Designing an antibody against replication protein A3

The target is replication protein A3 from Brachionus: MSESSAYIRVTGKMLDNYRGQNVCLIGKLNKLAGDQMSFEMTTPDEQQILVKLRAPTREMLSDIVEVYGSVDEKGNIVCMNYTTFEPSMYQNLDMDLYNETIRMAHQLPKHYIKA

The starting binder is an antibody Fv: VH: DVQLQESGPSLVKPSQTLSLTCSVTGDSVERMTLSWIRKFPGNRLEYMGYVNPQGNTYYNPSLKSRISITRDTSKNQYYLDLNSVTTEDTATYYCANGGFEYWGQGTLVTVSA VL: DIVLTQSPATLSVTPGNSVSLSCRASQSVSKFFHWYQQKSHESPRLLIKFISESESGIPSRFSGSGSGTDFTLSINSVETEDFGMYFCQQTYDNNPTFGGGTKLEIK

This is the structural model for those sequences.
């Protein structure tokens, strides 16, 4: 992860409020575009997010991805880096608790919402 | 700036292999998905296939028994080979990157006896 | 294959007027939908990506809209330099396909 950038962990529904800012979010891969330059994912709060890559993927994306990037003017993510996880790690996630924890962290002083 | 330029013969006889070269400057073919597209008389565009950074290829099913896309990283070039051509393969051939932001100028290839 | 059907095939317009070009996909392509311009003797030029995002350097009179299977390219106040062919494209599946094109010509 780049040390020159701080990424704010957000849910999909928060993205419109973070345009122009660096964010981190996790989701399930729906579709890798045929040109491998973008993909769509579904967040734990059920938002469909377009993620744009700066270069074609070098490896096959798994079902679960965590994306670090900036939010563009359309509410999509311009990806700086991503990681992938085994699906089993995601299937045990309490989606409601995850979403609520992030929402509550954003109601507190900013240093509590860093990823 | 990324630039792409096609080169190769303008005339090919039926049943021969059409071979084209795309020369790339401004970036390495190792880091790019690199595509071939052709435009038929009558303005119909057809995506032919790609080679990606891992060296894997995809070919349009309509062409897959006849098409080969390869690259030479030392020359920073990639290639189209289309076997067993017919007059129906007469088209302007373009090379382009995976995002289709950069296109070559195009080269007209006529297949005629 | 995902078929893209463009209409009309030819559109005649007086400079200064506005036009809309239509493209319909045979199935949903999500946001993986793009527009290109091709003038005589030139290569295709990416205008709009992901339905509505203008490529760098594209005049603001060009805009894209739509969703799912129905997409529109709008050109407000057509200029003489805008005449030429316009193609839609999907990149949803591994076989990116193009529409048949709309020719924009002077009336």
């Amino acid at each position: 992860m780049s040390e020159s950038s701080a990424y704010i962990r957000v849910t999909g529904k928060m993205l419109d409020n973070y345009r122009g800012q660096n964010v981190c979010l996790i989701g399930k891969l729906n579709k890798l575009a045929g040109d491998q330059m973008s993909f769509e994912m579904t967040t734990p709060d059920e938002q469909q997010i377009l993620v744009k890559l700066r270069a074609p993927t070098r490896e096959m994306l798994s079902d679960i991805v965590e994306v670090y990037g900036s939010v563009d003017e359309k509410g999509n993510i311009v990806c700086m880096n991503y990681t992938t996880f085994e699906p089993s790690m995601y299937q045990n996630l309490d989606m409601d608790l995850y979403n609520e924890t992030i929402r509550m962290a954003h109601q507190l002083p900013k240093h509590y919402i860093k990823a | 700036d990324v630039q792409l330029q096609e080169s190769g013969p303008s005339l090919v006889k039926p049943s021969q292999t059409l071979s084209l070269t795309c020369s790339v400057t401004g970036d390495s073919v190792e880091r790019m998905t690199l595509s071939w597209i052709r435009k038929f008389p009558g303005n119909r565009l057809e995506y032919m296939g790609y080679v990606n950074p891992q060296g894997n290829t995809y070919y349009n099913p309509s062409l897959k028994s006849r098409i080969s896309i390869t690259r030479d990283t030392s020359k920073n070039q990639y290639y189209l080979d289309l076997n067993s051509v017919t007059t129906e393969d007469t088209a302007t051939y373009y090379c382009a990157n995976g995002g289709f932001e950069y296109w070559g100028q195009g080269t007209l290839v006529t297949v005629s006896a | 294959d995902i078929v893209l059907t463009q209409s009309p095939a030819t559109l005649s317009v007086t400079p200064g007027n506005s036009v809309s070009l239509s493209c319909r996909a045979s199935q949903s392509v999500s946001k993986f939908f793009h527009w290109y311009q091709q003038k005589s003797h030139e290569s295709p030029r990416l205008l709009i990506k992901f339905i509505s995002e203008s490529e760098s350097g594209i005049p603001s009179r060009f805009s894209g809209s739509g969703s799912g299977t129905d997409f529109t390219l709008s050109i407000n106040s057509v200029e003489t330099e805008d005449f030429g062919m316009y193609f839609c494209q999907q990149t949803y599946d591994n076989n990116p396909t193009f529409g048949g094109g709309t020719k924009l010509e002077i009336k």

HC and LC mark the binder's heavy and light chains, numbered sequentially along each sequence. The LC covers a patch of target strands, including S38, E40, L50 and K52, and the loop at target A33 and G34. The HC meets target Q36 and the loop from P56 to R58. All structures and outcomes here are computed predictions, plausible but untested by experiment.

1. Q: What happens with R to G at HC position 31 and S to P at LC position 30? A: The pair is predicted to be strongly deleterious. HC R31 only grazes target P56, while LC S30 hydrogen-bonds to target E40. Proline cannot donate that bond, and both mutations could alter loop shape. The mutant has no reliable modelled placement, so these explanations are inferences.

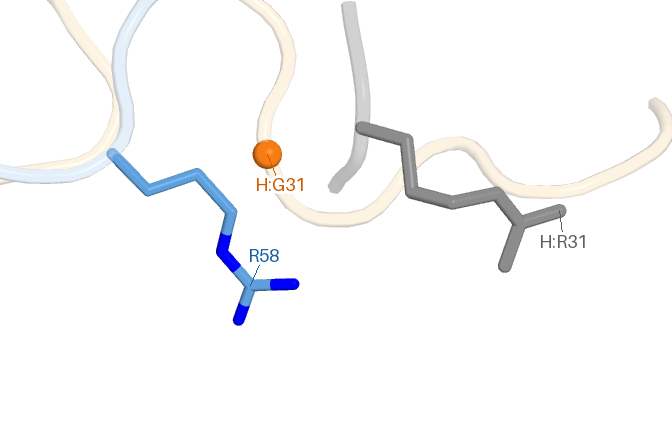
R to G at HC position 31 near target R58, with the old side chain gray, the new one orange and the target blue. Each close-up shows one of several predicted models, with close polar atoms joined by dashes; a bond that most other predictions lack is treated as absent in the text.

2. Q: What about S to P at LC position 30 with S to A at LC position 52? A: Binding is predicted to weaken greatly. LC S52 hardly reaches target K74, so suspicion falls on the proline, which again removes the hydroxyl that bonds to target E40. Neither mutation is tested alone.

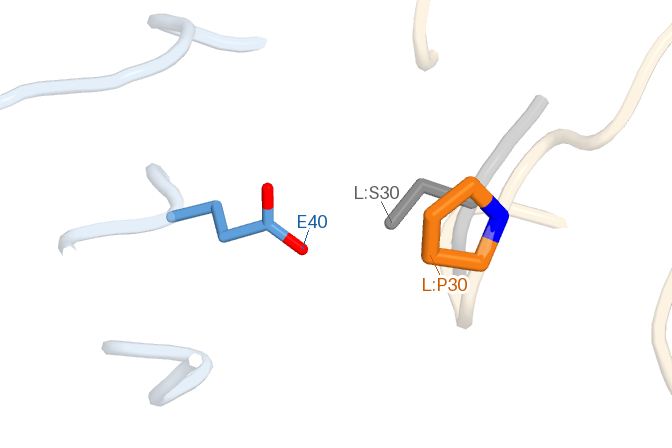
S to P at LC position 30, beside target E40.

3. Q: How do T to S at LC position 91 and Y to H at LC position 92 fare? A: The modelled interface deteriorates sharply. Both original residues hydrogen-bond through their backbones, LC T91 to target G34 and LC Y92 to target K31, against which the tyrosine also rests. Such bonds can survive a substitution in principle, but smaller side chains may support the loop less well.

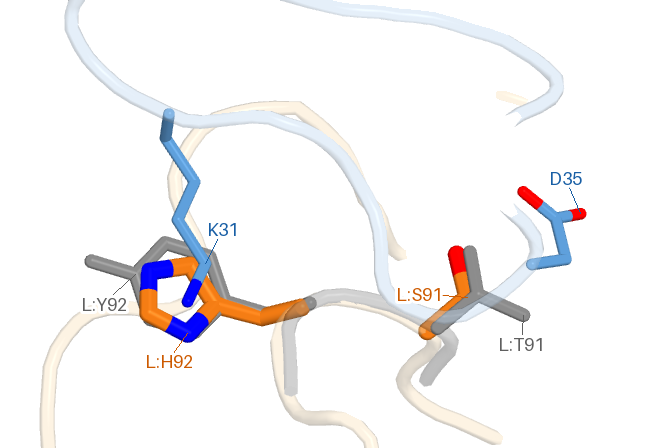
T to S at LC position 91 and Y to H at LC position 92, with target K31 and D35.

4. Q: What follows from P to F at HC position 53 and F to L at LC position 32? A: Together they are predicted to destabilize the complex severely. HC P53 lies against target P56, and LC F32 spans target A33, S38, F39 and L50. A bulky ring may fit poorly in place of proline, and leucine offers less surface than phenylalanine, but their effects cannot be separated here.

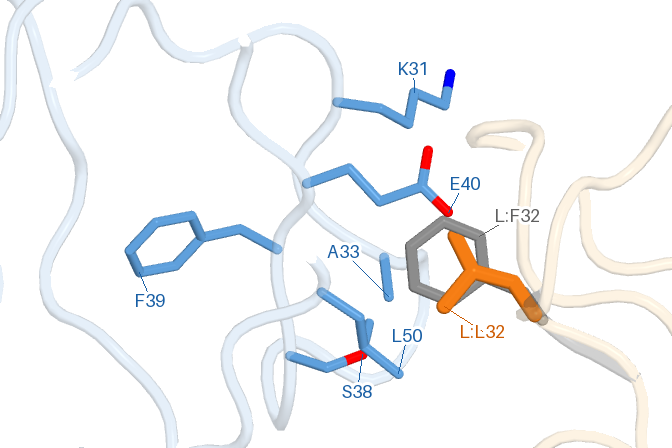
F to L at LC position 32, among target A33, S38, F39 and L50.

5. Q: And Y to E at HC position 50 with F to Y at LC position 32? A: This mutant is predicted to be very harmful. HC Y50 only brushes target G34 and Q36, but glutamate would bring negative charge toward the loop carrying target D35. Tyrosine at LC position 32 adds a hydroxyl that may lack room or a partner. Either could be responsible.

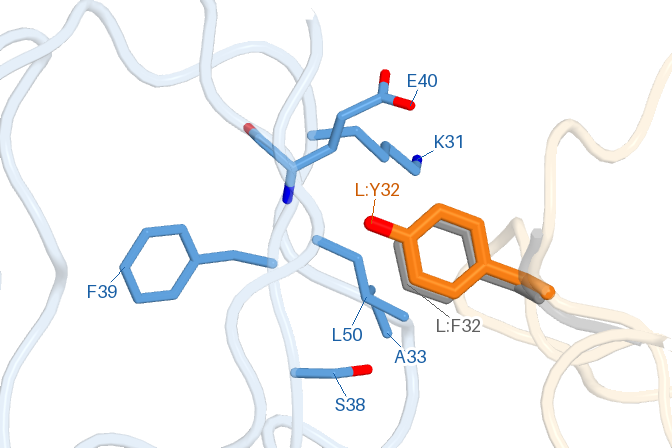
F to Y at LC position 32, overlaid on the earlier design's pose beside target A33, S38, F39 and L50.

6. Q: What comes of Q to R at HC position 54, N to S at HC position 56 and K to Q at LC position 31? A: The set is predicted to be neutral, so the starting design stays. HC R54 lies along target R58 and E59 but lacks the glutamine's hydrogen bonds to the target T57 and R58 backbone. HC position 56 makes no lasting contact either way. LC Q31 only skims target E40, L50 and N76, and HC N52 loses its bond to target Q36. The contacts do not explain why these losses cost so little.

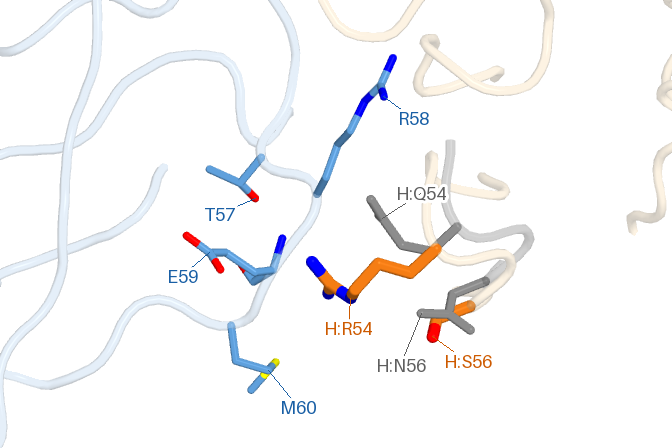
Q to R at HC position 54 and N to S at HC position 56, with target T57 through M60.

7. Q: What is the effect of T to S at HC position 33 with S to P at LC position 30? A: Predicted binding is much weaker. Serine lacks a methyl group that may help HC T33 nestle against target P56. The LC proline has now fared badly with three different partners, which suggests it is a poor fit opposite target E40.

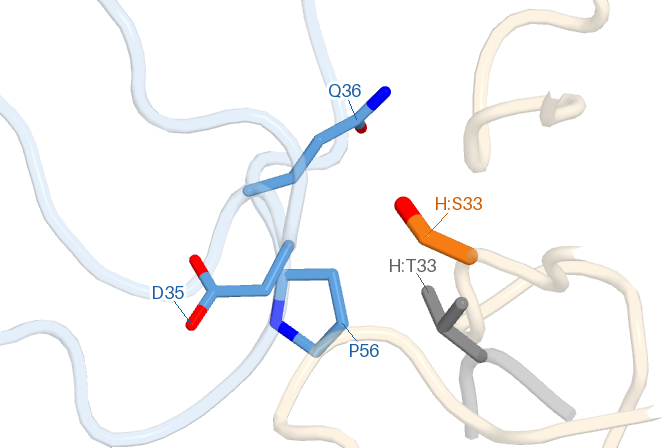
T to S at HC position 33, with target D35, Q36 and P56.

8. Q: What if the LC takes F to N at position 32, T to V at position 91 and Y to F at position 92? A: The combination is predicted to be highly deleterious. Small, polar asparagine is probably a poor substitute against nonpolar target A33 and L50. The other mutations each remove a hydroxyl from the loop that bonds to target K31 and G34, and may also contribute.

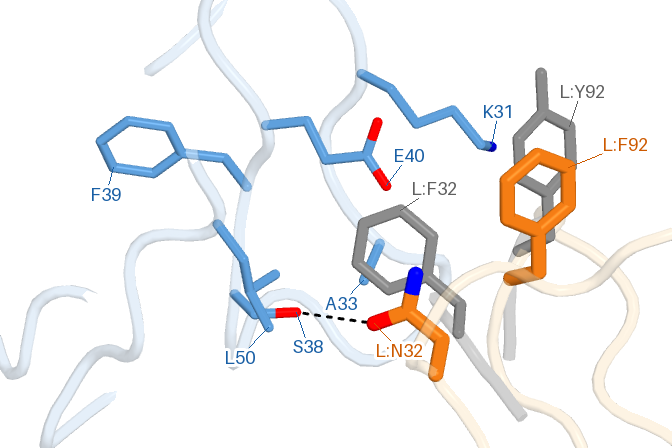
F to N at LC position 32 and Y to F at LC position 92, near target K31, A33, S38 and L50.

9. Q: How about S to D at position 52, E to M at position 53 and Y to L at position 92, all in the LC? A: The modelled interface deteriorates badly. LC E53 forms a salt bridge with target K52, touches target K74 and hydrogen-bonds to target N76. Methionine cannot keep the bridge, and the new aspartate next door apparently does not rescue the mutant. Leucine also removes the ring lying against target K31.

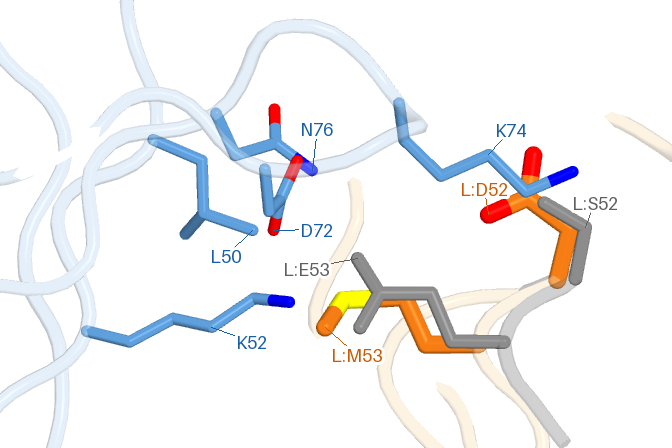
S to D at LC position 52 and E to M at LC position 53, overlaid on the earlier design's pose near target K52, D72, K74 and N76.

10. Q: What do E to H at LC position 53 and Y to W at LC position 92 do? A: They are predicted to destabilize the complex markedly. Mostly uncharged histidine should ease repulsion from nearby target D72, but gives up the attraction to target K52, which may matter more. Tryptophan might also crowd target K31.

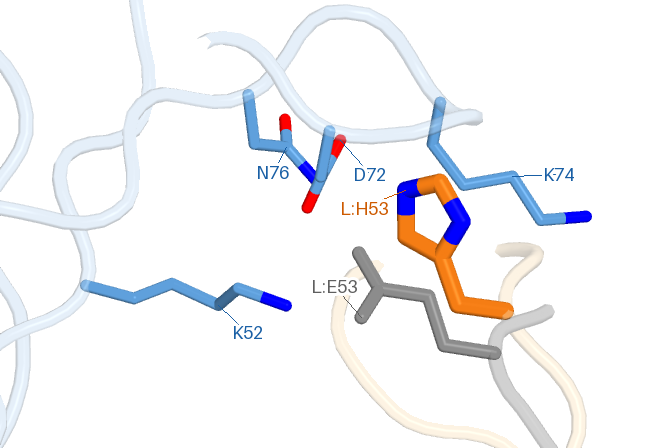
E to H at LC position 53, with target K52, D72, K74 and N76.

11. Q: How does Q to H at HC position 54 combine with E to W at LC position 53? A: The result is predicted to be very harmful. Histidine may not reach the target T57 and R58 backbone as glutamine does, though mutant 6 loses those bonds without evident cost. A large, uncharged ring beside target K52 and K74 is the likelier problem.

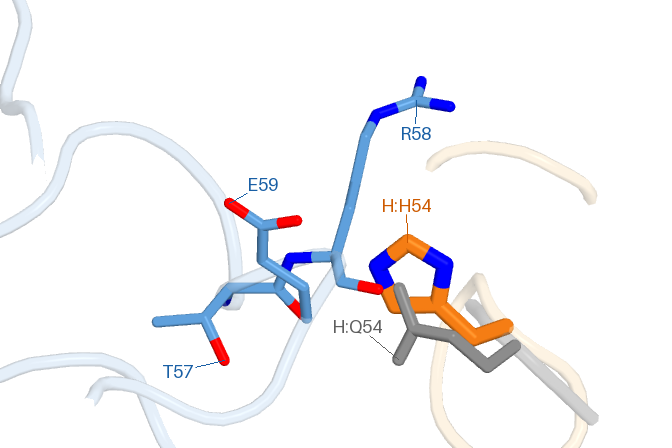
Q to H at HC position 54, overlaid on the earlier design's pose with target T57, R58 and E59.

12. Q: What about T to V at HC position 33, K to Q at LC position 31 and F to L at LC position 32? A: These are predicted to be beneficial, and all three enter the best design so far. HC V33 keeps target P56 and adds contact with target Q36, while LC T91 now meets target D35. LC Q31 stays against target L50 without the bond to target N76, and LC L32 retains only target A33. A more nonpolar HC residue and less positive charge near the target's lysines may help, but none is isolated. Leucine's presence here also points toward the HC mutation as the trouble in mutant 4.

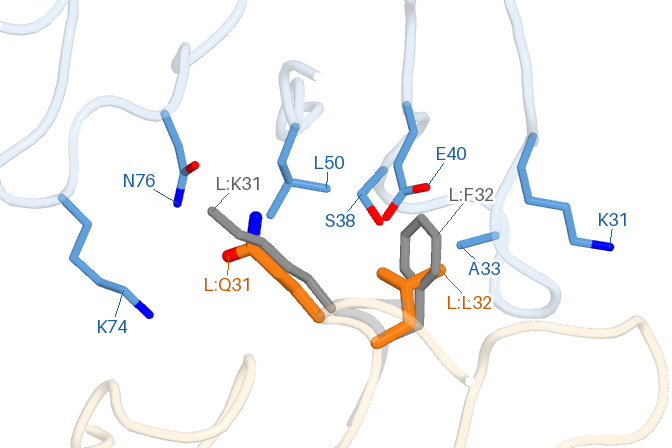
K to Q at LC position 31 and F to L at LC position 32, near target A33, S38, L50 and N76.

13. Q: On this new background, what happens with E to K at HC position 30 and E to N at LC position 53? A: Binding is predicted to weaken substantially. HC E30 has only fleeting contact with target R58, but a lysine there could repel it. Asparagine cannot replace the salt bridge from LC E53 to target K52. Both mutations remove an acid near a target base.

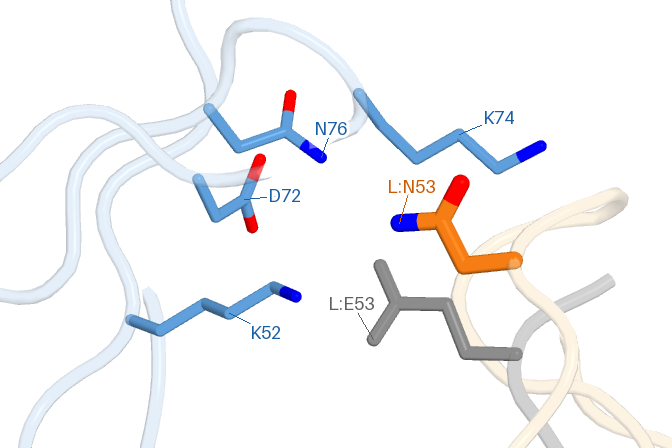
E to N at LC position 53, with target K52, D72, K74 and N76.

14. Q: And E to D at LC position 53 with P to I at LC position 96? A: The modelled interface improves, and both are carried forward. LC D53 keeps the salt bridge to target K52 and remains near target D72, but no longer leans on target K74. LC I96 reaches target D35, where proline had no steady contact, and LC Q31 gains a hydrogen bond to target N76. Preserving the charge while adding contact surface plausibly explains the gain.

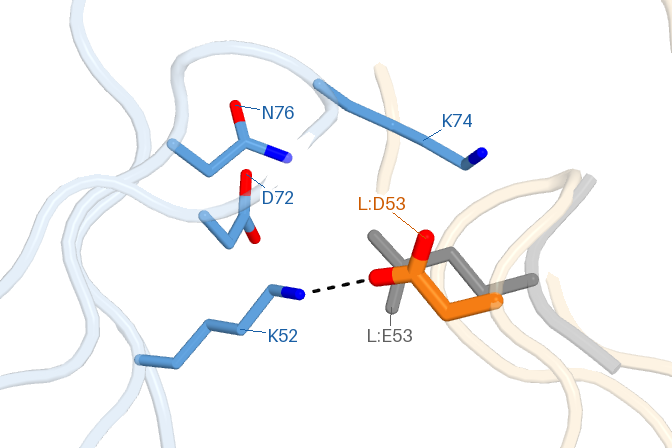
E to D at LC position 53, with target K52, D72, K74 and N76.

15. Q: What comes of Y to L at HC position 50 and S to K at LC position 30? A: The pair is predicted to strengthen binding and joins the best design so far. HC Y50 by now hydrogen-bonds to target Q36; leucine gives up that bond but stays in contact. LC K30 lies along target E40 and replaces serine's hydrogen bond with a salt bridge. LC I96 adds target G34, while HC V33 loses target Q36. The new charge pair is an appealing explanation, though the leucine may share the credit.

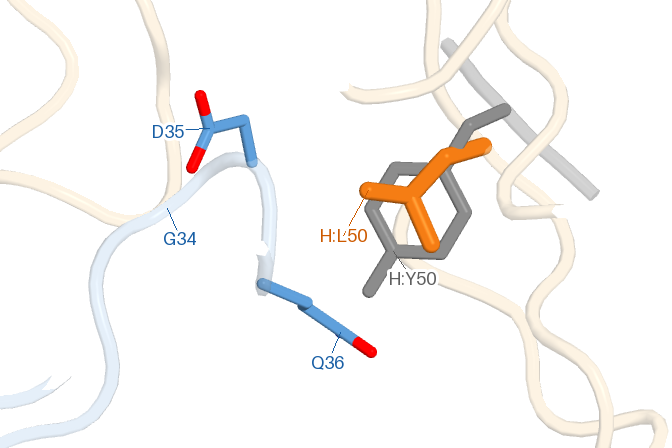
Y to L at HC position 50, with target G34, D35 and Q36.

16. Q: What if the LC takes S to R at position 52, D to R at position 53 and D to E at position 93? A: This is predicted to be strongly deleterious, and the mutations are dropped. In the best design so far, LC S52 hydrogen-bonds to target K74, and LC D53 bridges to both target K52 and K74. Two arginines would probably repel those lysines. LC D93 scarcely meets target G34, so its role is unclear.

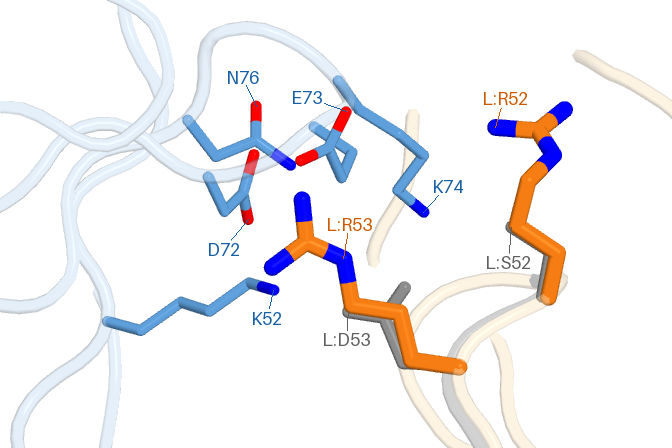
S to R at LC position 52 and D to R at LC position 53, overlaid on the earlier design's pose near target K52, D72 and K74.

The best design overall is mutant 15, which also carries the mutations of mutants 12 and 14. Its interface is confidently modelled and predicted to be far better than the starting one.

Its sequence is: VH: DVQLQESGPSLVKPSQTLSLTCSVTGDSVERMVLSWIRKFPGNRLEYMGLVNPQGNTYYNPSLKSRISITRDTSKNQYYLDLNSVTTEDTATYYCANGGFEYWGQGTLVTVSA VL: DIVLTQSPATLSVTPGNSVSLSCRASQSVKQLFHWYQQKSHESPRLLIKFISDSESGIPSRFSGSGSGTDFTLSINSVETEDFGMYFCQQTYDNNITFGGGTKLEIK

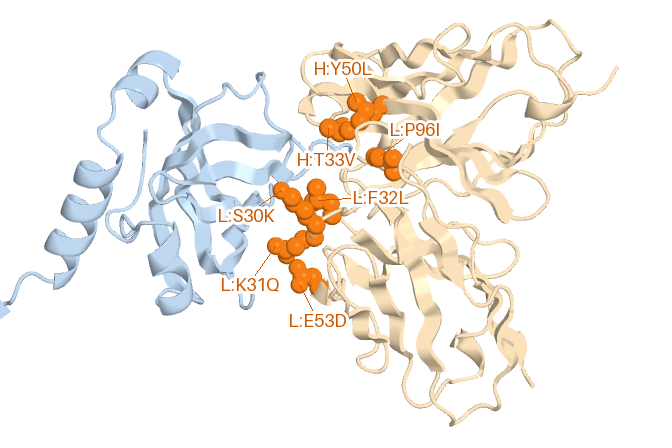
The whole final complex, with the target pale blue, the binder pale orange and side chains that differ from the start as orange spheres.

What does this target want from a binder? The predictions favor matched charges: an acid at LC position 53 for target K52 and K74, and lysine at LC position 30 for target E40. They also favor aliphatic side chains against the target's loops, with LC L32 on target A33, LC I96 on target G34 and D35, HC L50 on target Q36, and HC V33 and P53 on target P56.

Polar side chains supply hydrogen bonds, from HC N52 to target Q36, HC Q54 to the target T57 and R58 backbone, LC Q31 to target N76, and LC S52 to target K74. LC T91 and Y92 hold target G34 and K31 through their backbones. The ring of LC F50, never varied, covers target S38, L50 and K52.

The predictions argue against proline at LC position 30 and an uncharged or positive residue at LC position 53. More tentatively, they disfavor asparagine or tyrosine at LC position 32 and replacing LC T91, LC Y92 or HC P53. Every mutant carries several mutations, so the patterns that recur deserve the most trust.